# Side-chain replacements in a minibinder for an Activator of Hsp90 ATPase homologue protein

Target, Activator of Hsp90 ATPase homologue 1/2-like C-terminal domain-containing protein: MSVDAVLDGDQLIASRQLGADPELVWTMFTTPAHLAAFWGGDHATVTPESVVVDLRVGGTFELETRGPDGSTHRLSFRYEAIDPPNRLVLTEPRTGLTTAISLRPSAGGTSVTIHQRRLPPELQTEQARAGLAGILRRLGAVADELTDERRRSR

Starting binder, 63 residues: SLEEKVEEFTKGLPEEAKERFLRRLEIALTFRQYLPGMTNEDRFERAVEVFEKSEKKREEEEQ

Structure prediction before any mutation:
């Protein structure tokens, strides 16, 4: 299953199909250890102990990333909407970047859509499209691993 | 070094313009997963590009 990602001005929309059901995918988006495994995509290193999830409207999702020169930066998002197991909306307060995550039941699994709006000009690039696509590729890899583990444990 | 590039680029800017540039740079440095394969120097150059385009547009709107 491939990732479809499109950049259009200050909006970036990416989607993919997963075999995992919506409740499993929901736990991936709300569990610190899972977020650490996929949120950095193909190129960022997430410090696993740094991930904080305060899963309530007005609560925060925070993480630390490490760059190639060893420098670290902290990202902080605020939960704007939480509708389990189908929808999360986050904002990044410095930029107003808004991320909507939708999990729809589809073909015995989940159709995942991430829609970003108010993308800062620095991120209105092919590199950002590729970065979000990388996040969804990593999500898929982790989801497959978790599904395989459940199958083996039964 | 990144520090040397920032100092050289900003030393001739009015204080408000310097602050606008530093905000652009912070964005470029912070969102690493969205700028894959870029070094901090690459991110500096992206921030310069965005800043210069934004400042040119600001100047045009003031005329």
């Amino acid at each position: 299953m491939s990732v479809d990602a499109v950049l259009d001005g200050d909006q970036l929309i990416a989607s993919r199909q997963l075999g995992a059901d919506p409740e499993l995918v929901w736990t991936m988006f709300t569990t610190p250890a899972h977020l650490a495994a996929f949120w950095g995509g193909d190129h960022a290193t997430v410090t696993p102990e740094s991930v904080v999830v305060d899963l309530r409207v007005g609560g925060t999702f925070e993480l630390e990333t490490r760059g190639p020169d060893g420098s670290t930066h902290r990202l902080s998002f605020r939960y704007e909407a939480i509708d389990p197991p189908n929808r999360l909306v986050l904002t990044e307060p410095r930029t107003g970047l808004t991320t909507a995550i939708s999990l729809r039941p589809s073909a015995g699994g989940t159709s995942v859509t991430i829609h970003q709006r108010r993308l800062p000009p620095e991120l209105q690039t092919e590199q950002a499209r590729a970065g979000l696509a990388g996040i969804l590729r990593r999500l898929g890899a982790v989801a497959d691993e978790l599904t395989d583990e459940r199958r083996r444990s039964r | 070094s990144l520090e040397e590039k920032v100092e050289e680029f900003t030393k001739g800017l009015p204080e408000e313009a310097k602050e606008r540039f530093l905000r652009r740079l912070e964005i470029a440095l912070t969102f690493r997963q969205y700028l894959p394969g870029m070094t901090n120097e690459d991110r500096f150059e992206r921030a310069v590009e965005v800043f210069e385009k934004s400042e040119k547009k600001r100047e045009e709107e003031e005329q």

The target site includes strand residues such as H73, L75 and L97, the loop bearing R94 and T95, a patch around W39 and G40, and the stretch from P120 to G131. The binder meets it with its second helix, the following loop and part of its third helix.

All structures and outcomes here come from computational prediction, and none is measured. Each design is built on and compared with the reference, the best binder so far, which is initially the starting sequence.

## 1. L35K+R46V

Binder loop residue L35 rests against target L123, while R46, in the third helix, hydrogen-bonds to the backbone of target P121 and E122. L35K+R46V leaves a much weaker predicted binder.

No reliable placement emerges, so the new contacts are unknown. Putting charge beside a leucine and removing a hydrogen-bond donor are both plausible costs. The reference stays.

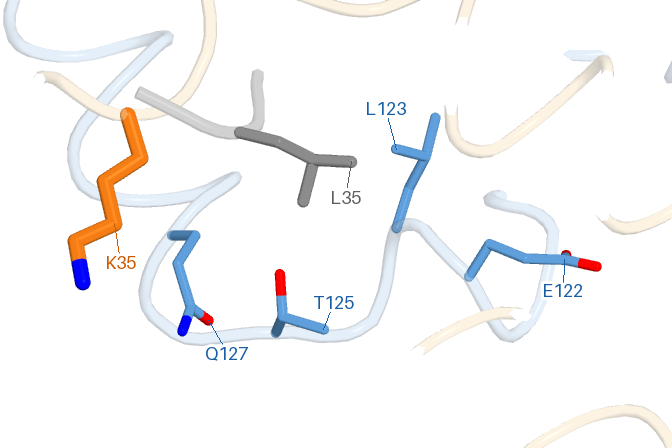
L35K near target E122, L123, T125 and Q127, with the old side chain gray, the new one orange and target residues blue. Throughout, dashed lines are the polar contacts of just the one model drawn; the text goes by what most predictions agree on, which may be fewer bonds.

## 2. T30H+L35H

Binder T30, in the second helix, touches target L75 and R94, and L35 touches target L123. Under T30H+L35H, interaction with the target is predicted to be disfavoured.

The binding geometry is again uncertain. A polar ring may be too bulky at 30 or a poor substitute for leucine at 35. Neither is kept.

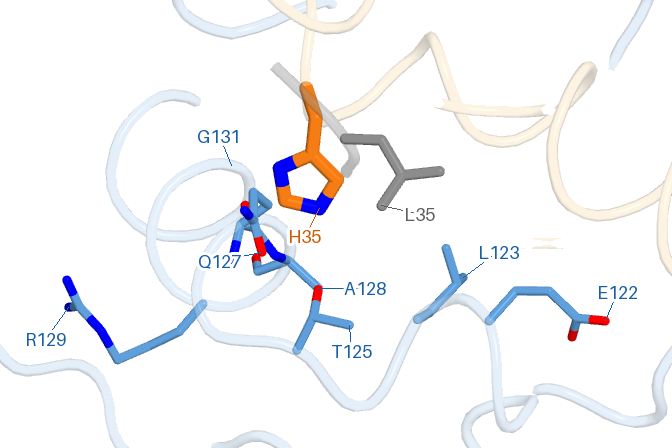
L35H, laid onto the reference pose, near target L123, Q127 and A128.

## 3. R24Y+A28M

In the binder's second helix, R24 forms a salt bridge with target E122, which A28 only grazes. My read on the R24Y+A28M prediction: probably a loss in affinity.

The variant has no trustworthy pose. Tyrosine cannot supply arginine's positive charge, which may matter, but methionine's part is unresolved. The reference is unchanged.

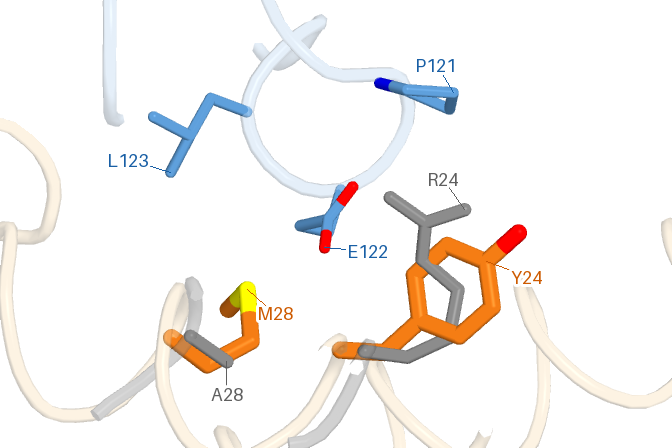
R24Y+A28M beside target P121, E122 and L123.

## 4. R23F+Q33N

Binder R23, in the second helix, makes no lasting contact with the target, and loop residue Q33 lies against target G40. Predicted consequence of R23F+Q33N: strengthened binding.

The pose shifts. F23 meets target R94, N33 has no consistent partner, and binder R32 loses its hydrogen bond to target H73. An aromatic ring suits an arginine neighbour better than another positive charge does, though the gain belongs to the pair. This becomes the reference.

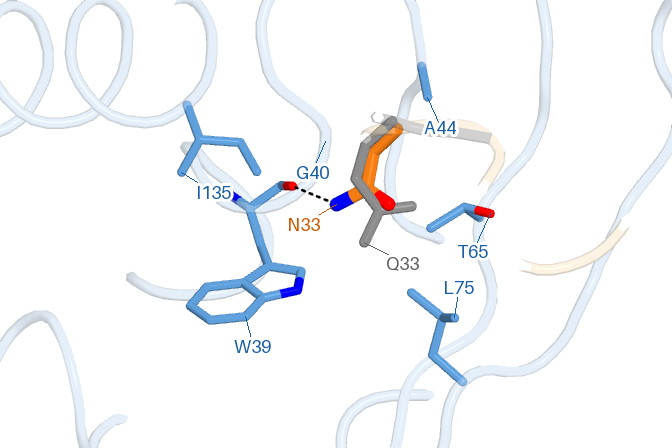
Q33N amid target W39, G40, A44, T65 and L75.

## 5. A28L

In the current reference, binder A28 sits against target E122. The predicted call on A28L: it enhances binding.

L28 keeps that partner, and its larger side chain probably covers more of the glutamate's nonpolar stem. Binder T30 gains a hydrogen bond to target R94 and Y34 touches target Q116. Meanwhile, binder E26 loses its salt bridge to R94 and L29 its backbone bond to target H73, so the gain may not be purely local. A28L is carried forward.

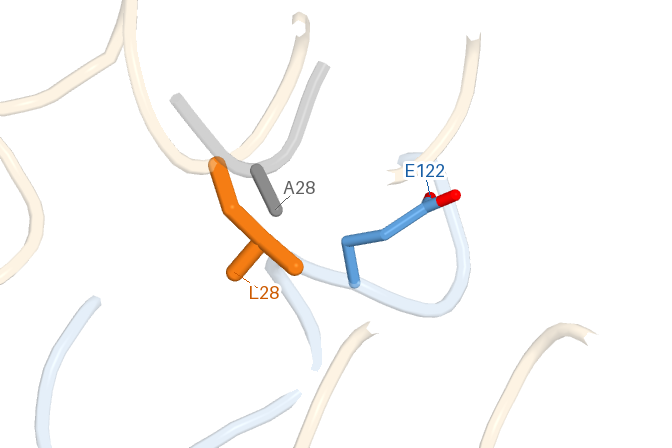
A28L next to target E122.

## 6. E26D+R46H

Binder E26, in the second helix, only brushes target R94. Binder R46 hydrogen-bonds to the backbone of target P121 and leans on T125. Predicted affinity for E26D+R46H goes down.

D26 makes a salt bridge with R94, and H46 bonds to the backbone of target E122. However, the old contacts of position 46 disappear, as does binder M38's contact with target Q127. Histidine may lack the necessary reach; in any case, a new salt bridge does not guarantee a gain. Both are dropped.

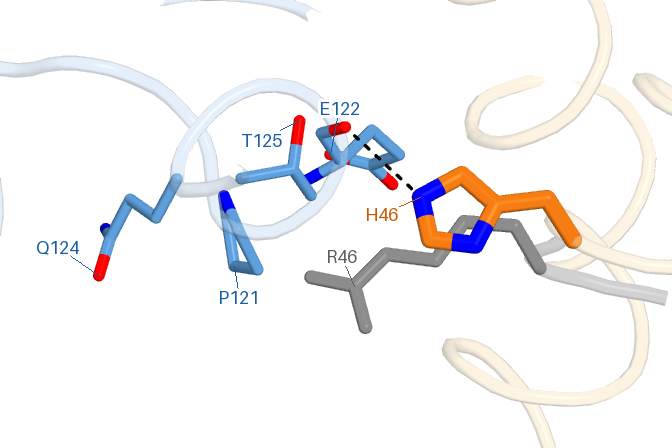
R46H near target P121, E122, Q124 and T125.

## 7. Y34L+E59R

Binder loop residue Y34 touches and hydrogen-bonds to target Q116, and shares a backbone hydrogen bond with target A128. Binder E59, in the third helix, is off the interface. Y34L+E59R leaves a stronger predicted binder.

L34 keeps the backbone bond and trades Q116 for target L132, while binder N33 reaches target I135. R59 finds no partner. Leucine may fit this nonpolar neighbourhood more easily, though an indirect effect of R59 remains possible. Both enter the reference.

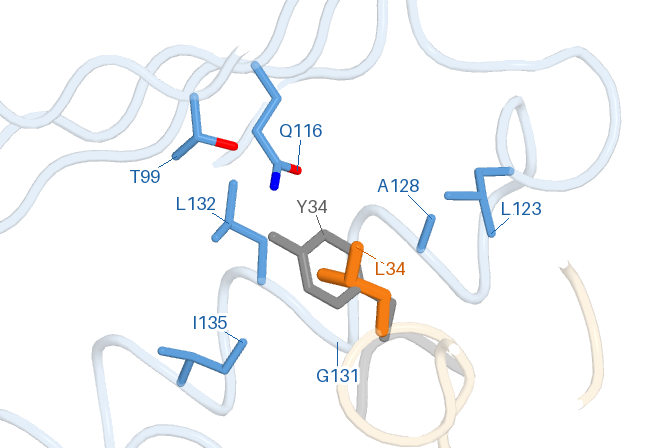
Y34L among target Q116, L123, A128, L132 and I135.

## 8. F51H+K57E

Neither F51 nor K57, both in the binder's third helix, holds a contact with the target. Under F51H+K57E, the interaction is predicted to be essentially unaffected.

The new residues also stay clear of the target, which probably explains the tie, although binder L35 picks up target Q127 and A128. The reference stands.

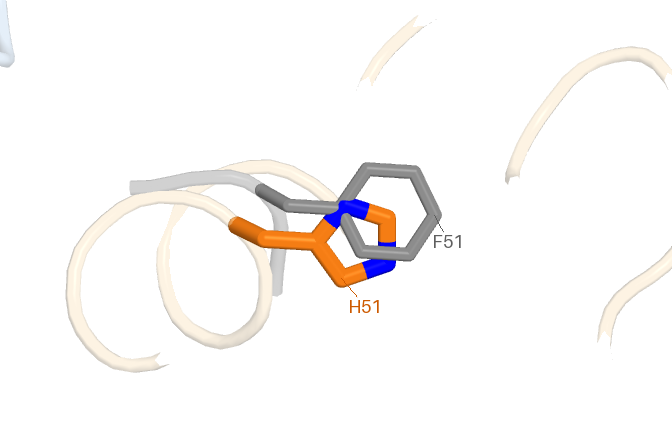
F51H, with no target residue close enough to draw.

## 9. R32K+F51H

Binder loop residue R32 hydrogen-bonds to target S71 and H73 and lies along H73, while F51 is away from the interface. My read on the R32K+F51H prediction: probably a gain in affinity.

K32 keeps the S71 bond, still touches H73 and adds a salt bridge to target D69. Binder N33 now hydrogen-bonds to target T65, through both side chain and backbone, and gives up a bond to target W39. H51 remains out of contact. The compact lysine tip may help the loop settle against these strands, though neither replacement is tested alone. The pair is carried forward.

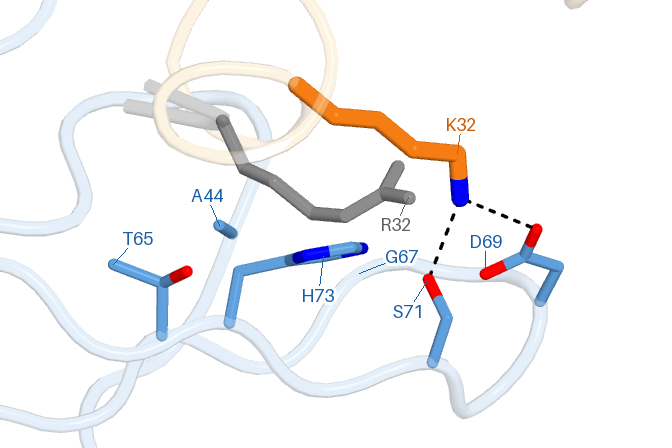
R32K near target T65, G67, D69, S71 and H73.

## 10. N33H

Binder N33 now hydrogen-bonds to target T65 and the S71 backbone, and nestles against T65, R66 and G67. Predicted consequence of N33H: greatly weakened binding.

H33 lies instead against target W39, G40 and L75, without those hydrogen bonds. Binder L34 loses its own contacts with G40 and L75, and K32 loses target D69. The ring apparently cannot take asparagine's place, and the loop rearranges. N33 stays.

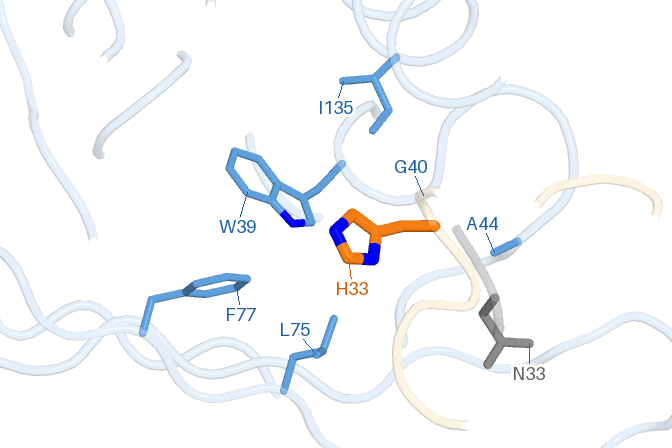
N33H near target W39, G40 and L75, with the old binder laid onto the new pose.

## 11. L29I+L35K

Binder L29, in the second helix, makes a backbone hydrogen bond to target H73, and L35 rests on target Q127 and A128. The predicted call on L29I+L35K: it sharply reduces binding.

No dependable pose is found. Branching near the backbone could disturb position 29, but every design with a polar residue at 35 shares this uncertainty, which suggests a nonpolar preference there. The reference holds.

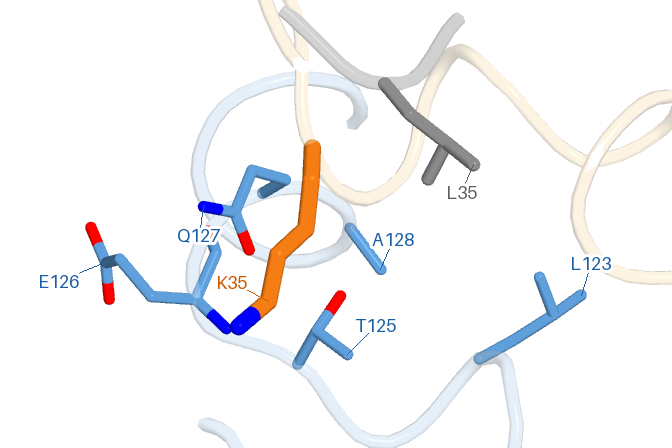
L35K, laid onto the reference pose, near target L123, Q127 and A128.

## 12. N33A+L34Y

Binder N33 bonds to target T65 and S71, while L34 now sits against target G40 and L75. Predicted affinity for N33A+L34Y goes far down.

A33 touches target G40 and I135. Y34 recovers its earlier bonds to target Q116 and A128, but binder K32's salt bridge to target D69 disappears. Alanine has no polar side chain to offer T65, and the tyrosine contacts apparently do not compensate. Neither is kept.

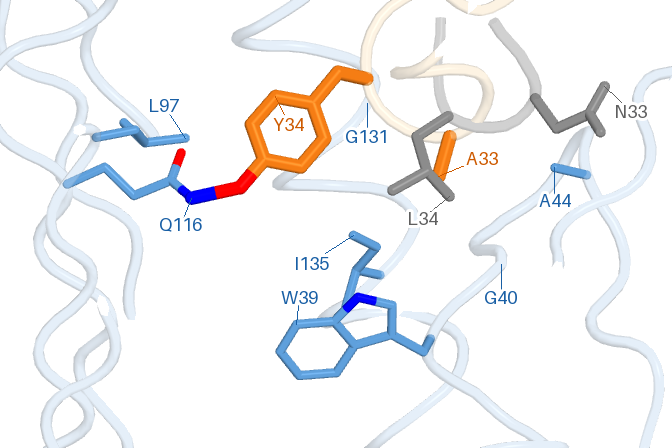
N33A+L34Y near target G40, Q116 and I135, with the old binder laid onto the new pose.

## 13. N33P

Binder N33 ties the loop to target T65 and S71 through hydrogen bonds. N33P leaves a far weaker predicted binder.

P33 touches target G40, A44, T65 and L75 but bonds to none. Again binder K32 loses target D69, and L34 leaves G40 and L75. Proline has no hydrogen-bond donor and restricts the backbone, so it probably cannot support the reference loop shape. It is discarded.

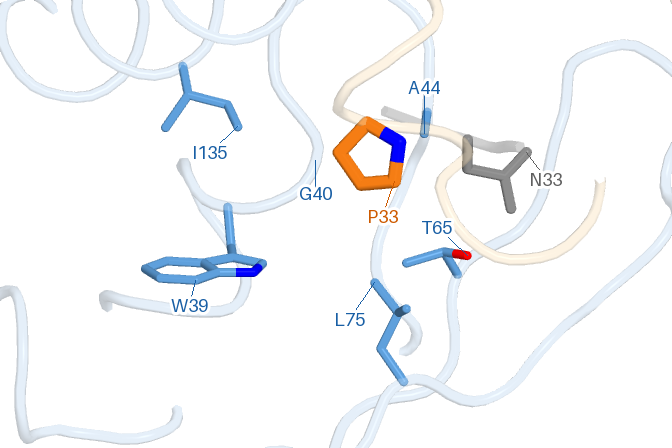
N33P near target G40, A44, T65 and L75, with the old binder laid onto the new pose.

## 14. K32R+N33Q

Binder K32 pairs with target D69 and touches S71 and H73, while N33 bonds to T65 and S71. Under K32R+N33Q, the interaction is predicted to be strongly disfavoured.

R32 touches and hydrogen-bonds to H73, without the D69 salt bridge, and Q33 moves to target W39, G40 and I135. Charge and amide are both conserved, so side-chain length and shape probably matter. The reference stays.

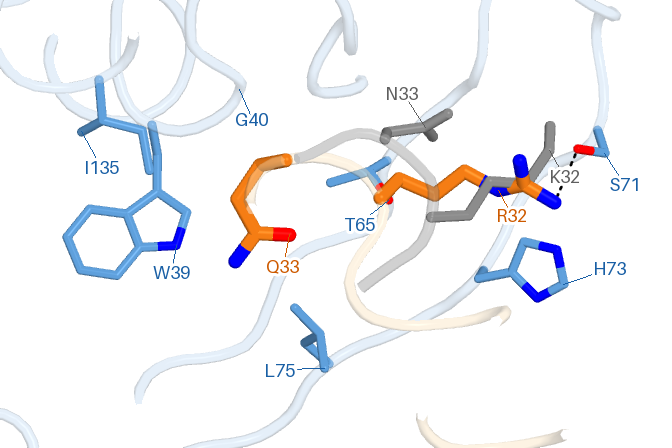
K32R+N33Q near target W39, G40, H73 and I135, with the old binder laid onto the new pose.

## 15. L34W+M38L

In the binder loop, L34 contacts target G40 and L75, and M38 contacts target Q127. My read on the L34W+M38L prediction: probably a large loss in affinity.

W34 bonds to the backbone of target W39 and touches W39, L75, F77 and I135, while L38 keeps Q127. Binder P36 slips from target G131 to Q127, and R46 loses target E122. The new contacts do not explain the drop, although the bulky ring may displace its neighbours. Both are dropped.

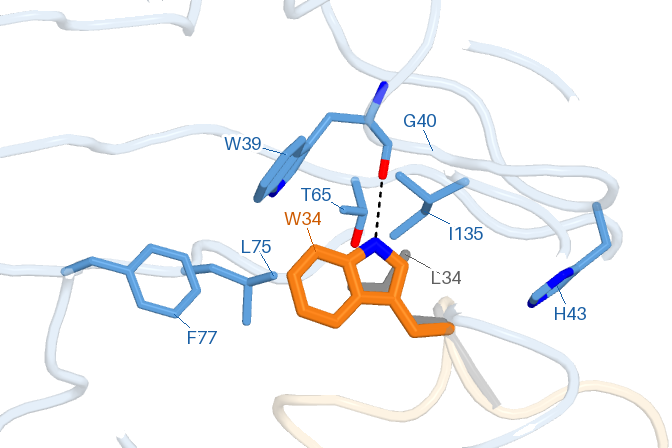
L34W among target W39, G40, L75, F77 and I135.

## 16. L29S+N33Q

Binder L29 bonds to target H73 through its backbone, and N33 to target T65 and S71. Predicted consequence of L29S+N33Q: severely weakened binding.

S29 preserves the backbone bond and touches H73. Q33 contacts only target G40, and binder L34 leaves G40 and L75. This resembles the other replacements of N33, though serine may also contribute. The reference is unchanged.

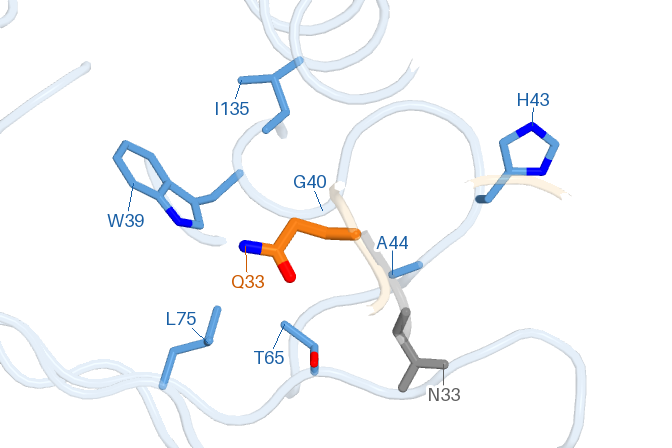
N33Q near target W39, G40, T65 and L75.

## 17. N33Q

Binder N33, hydrogen-bonded to target T65 and S71, is lengthened by one methylene group. The predicted call on N33Q: it greatly reduces binding.

Q33 lies against target G40 and I135, away from T65. Binder K32 loses target D69 and L34 loses G40 and L75, despite new contacts at binder T30. This replacement alone suffices for a large loss, which suggests that the amide must sit at asparagine's distance from the backbone. N33 is retained.

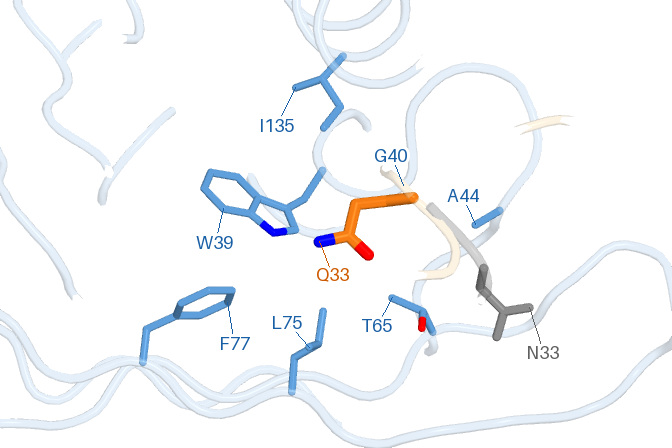
N33Q near target G40, T65 and I135, with the old binder laid onto the new pose.

## The resulting binder

The best overall is design 9: SLEEKVEEFTKGLPEEAKERFLFRLEILLTFKNLLPGMTNEDRFERAVEVHEKSEKKRREEEQ

It carries R23F+A28L+R32K+Q33N+Y34L+F51H+E59R. Its interface is modelled with confidence, and it is predicted to bind far better than the start.

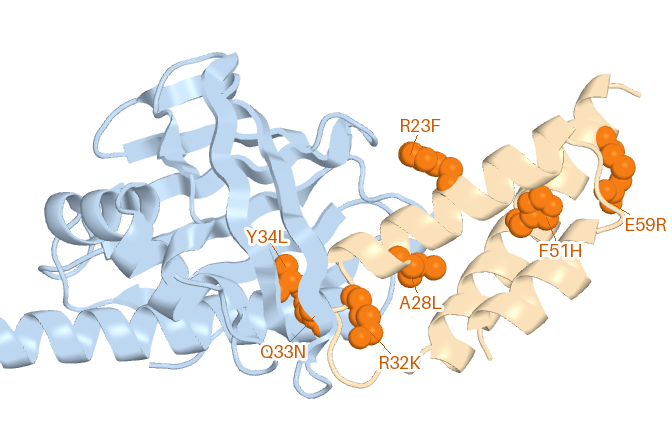
The final complex, target pale blue and binder pale orange, with side chains that differ from the start as orange spheres.

## What this target wants

The predictions favour a closely fitted binder loop, with lysine at 32 reaching target D69 and S71, asparagine at 33 bonding to T65 and S71, and leucine at 34 against G40 and L75. Position 33 has the clearest evidence, since histidine, proline and glutamine each cause a large predicted loss alone. Binder L35, P36 and M38 add nonpolar cover around target Q127 to G131.

In the helices, the favoured design combines charge pairing with nonpolar contact. Binder R24 and L28 meet target E122, while F23, E26 and T30 surround target R94. Binder I27 touches target T95 and L123, and F31 lies among L75, L97 and L123. Long R46 reaches the backbone of target P121 and Q124, with V50 against P121 and E122. Binder positions 51, 57 and 59 make no direct contact.

Beyond protecting N33, the predictions argue against polar residues at 35, large aromatics at 34 and removing arginine from 24 or 46, although these warnings all rest on paired replacements. They favour keeping the loop's whole arrangement over adding any single attractive contact.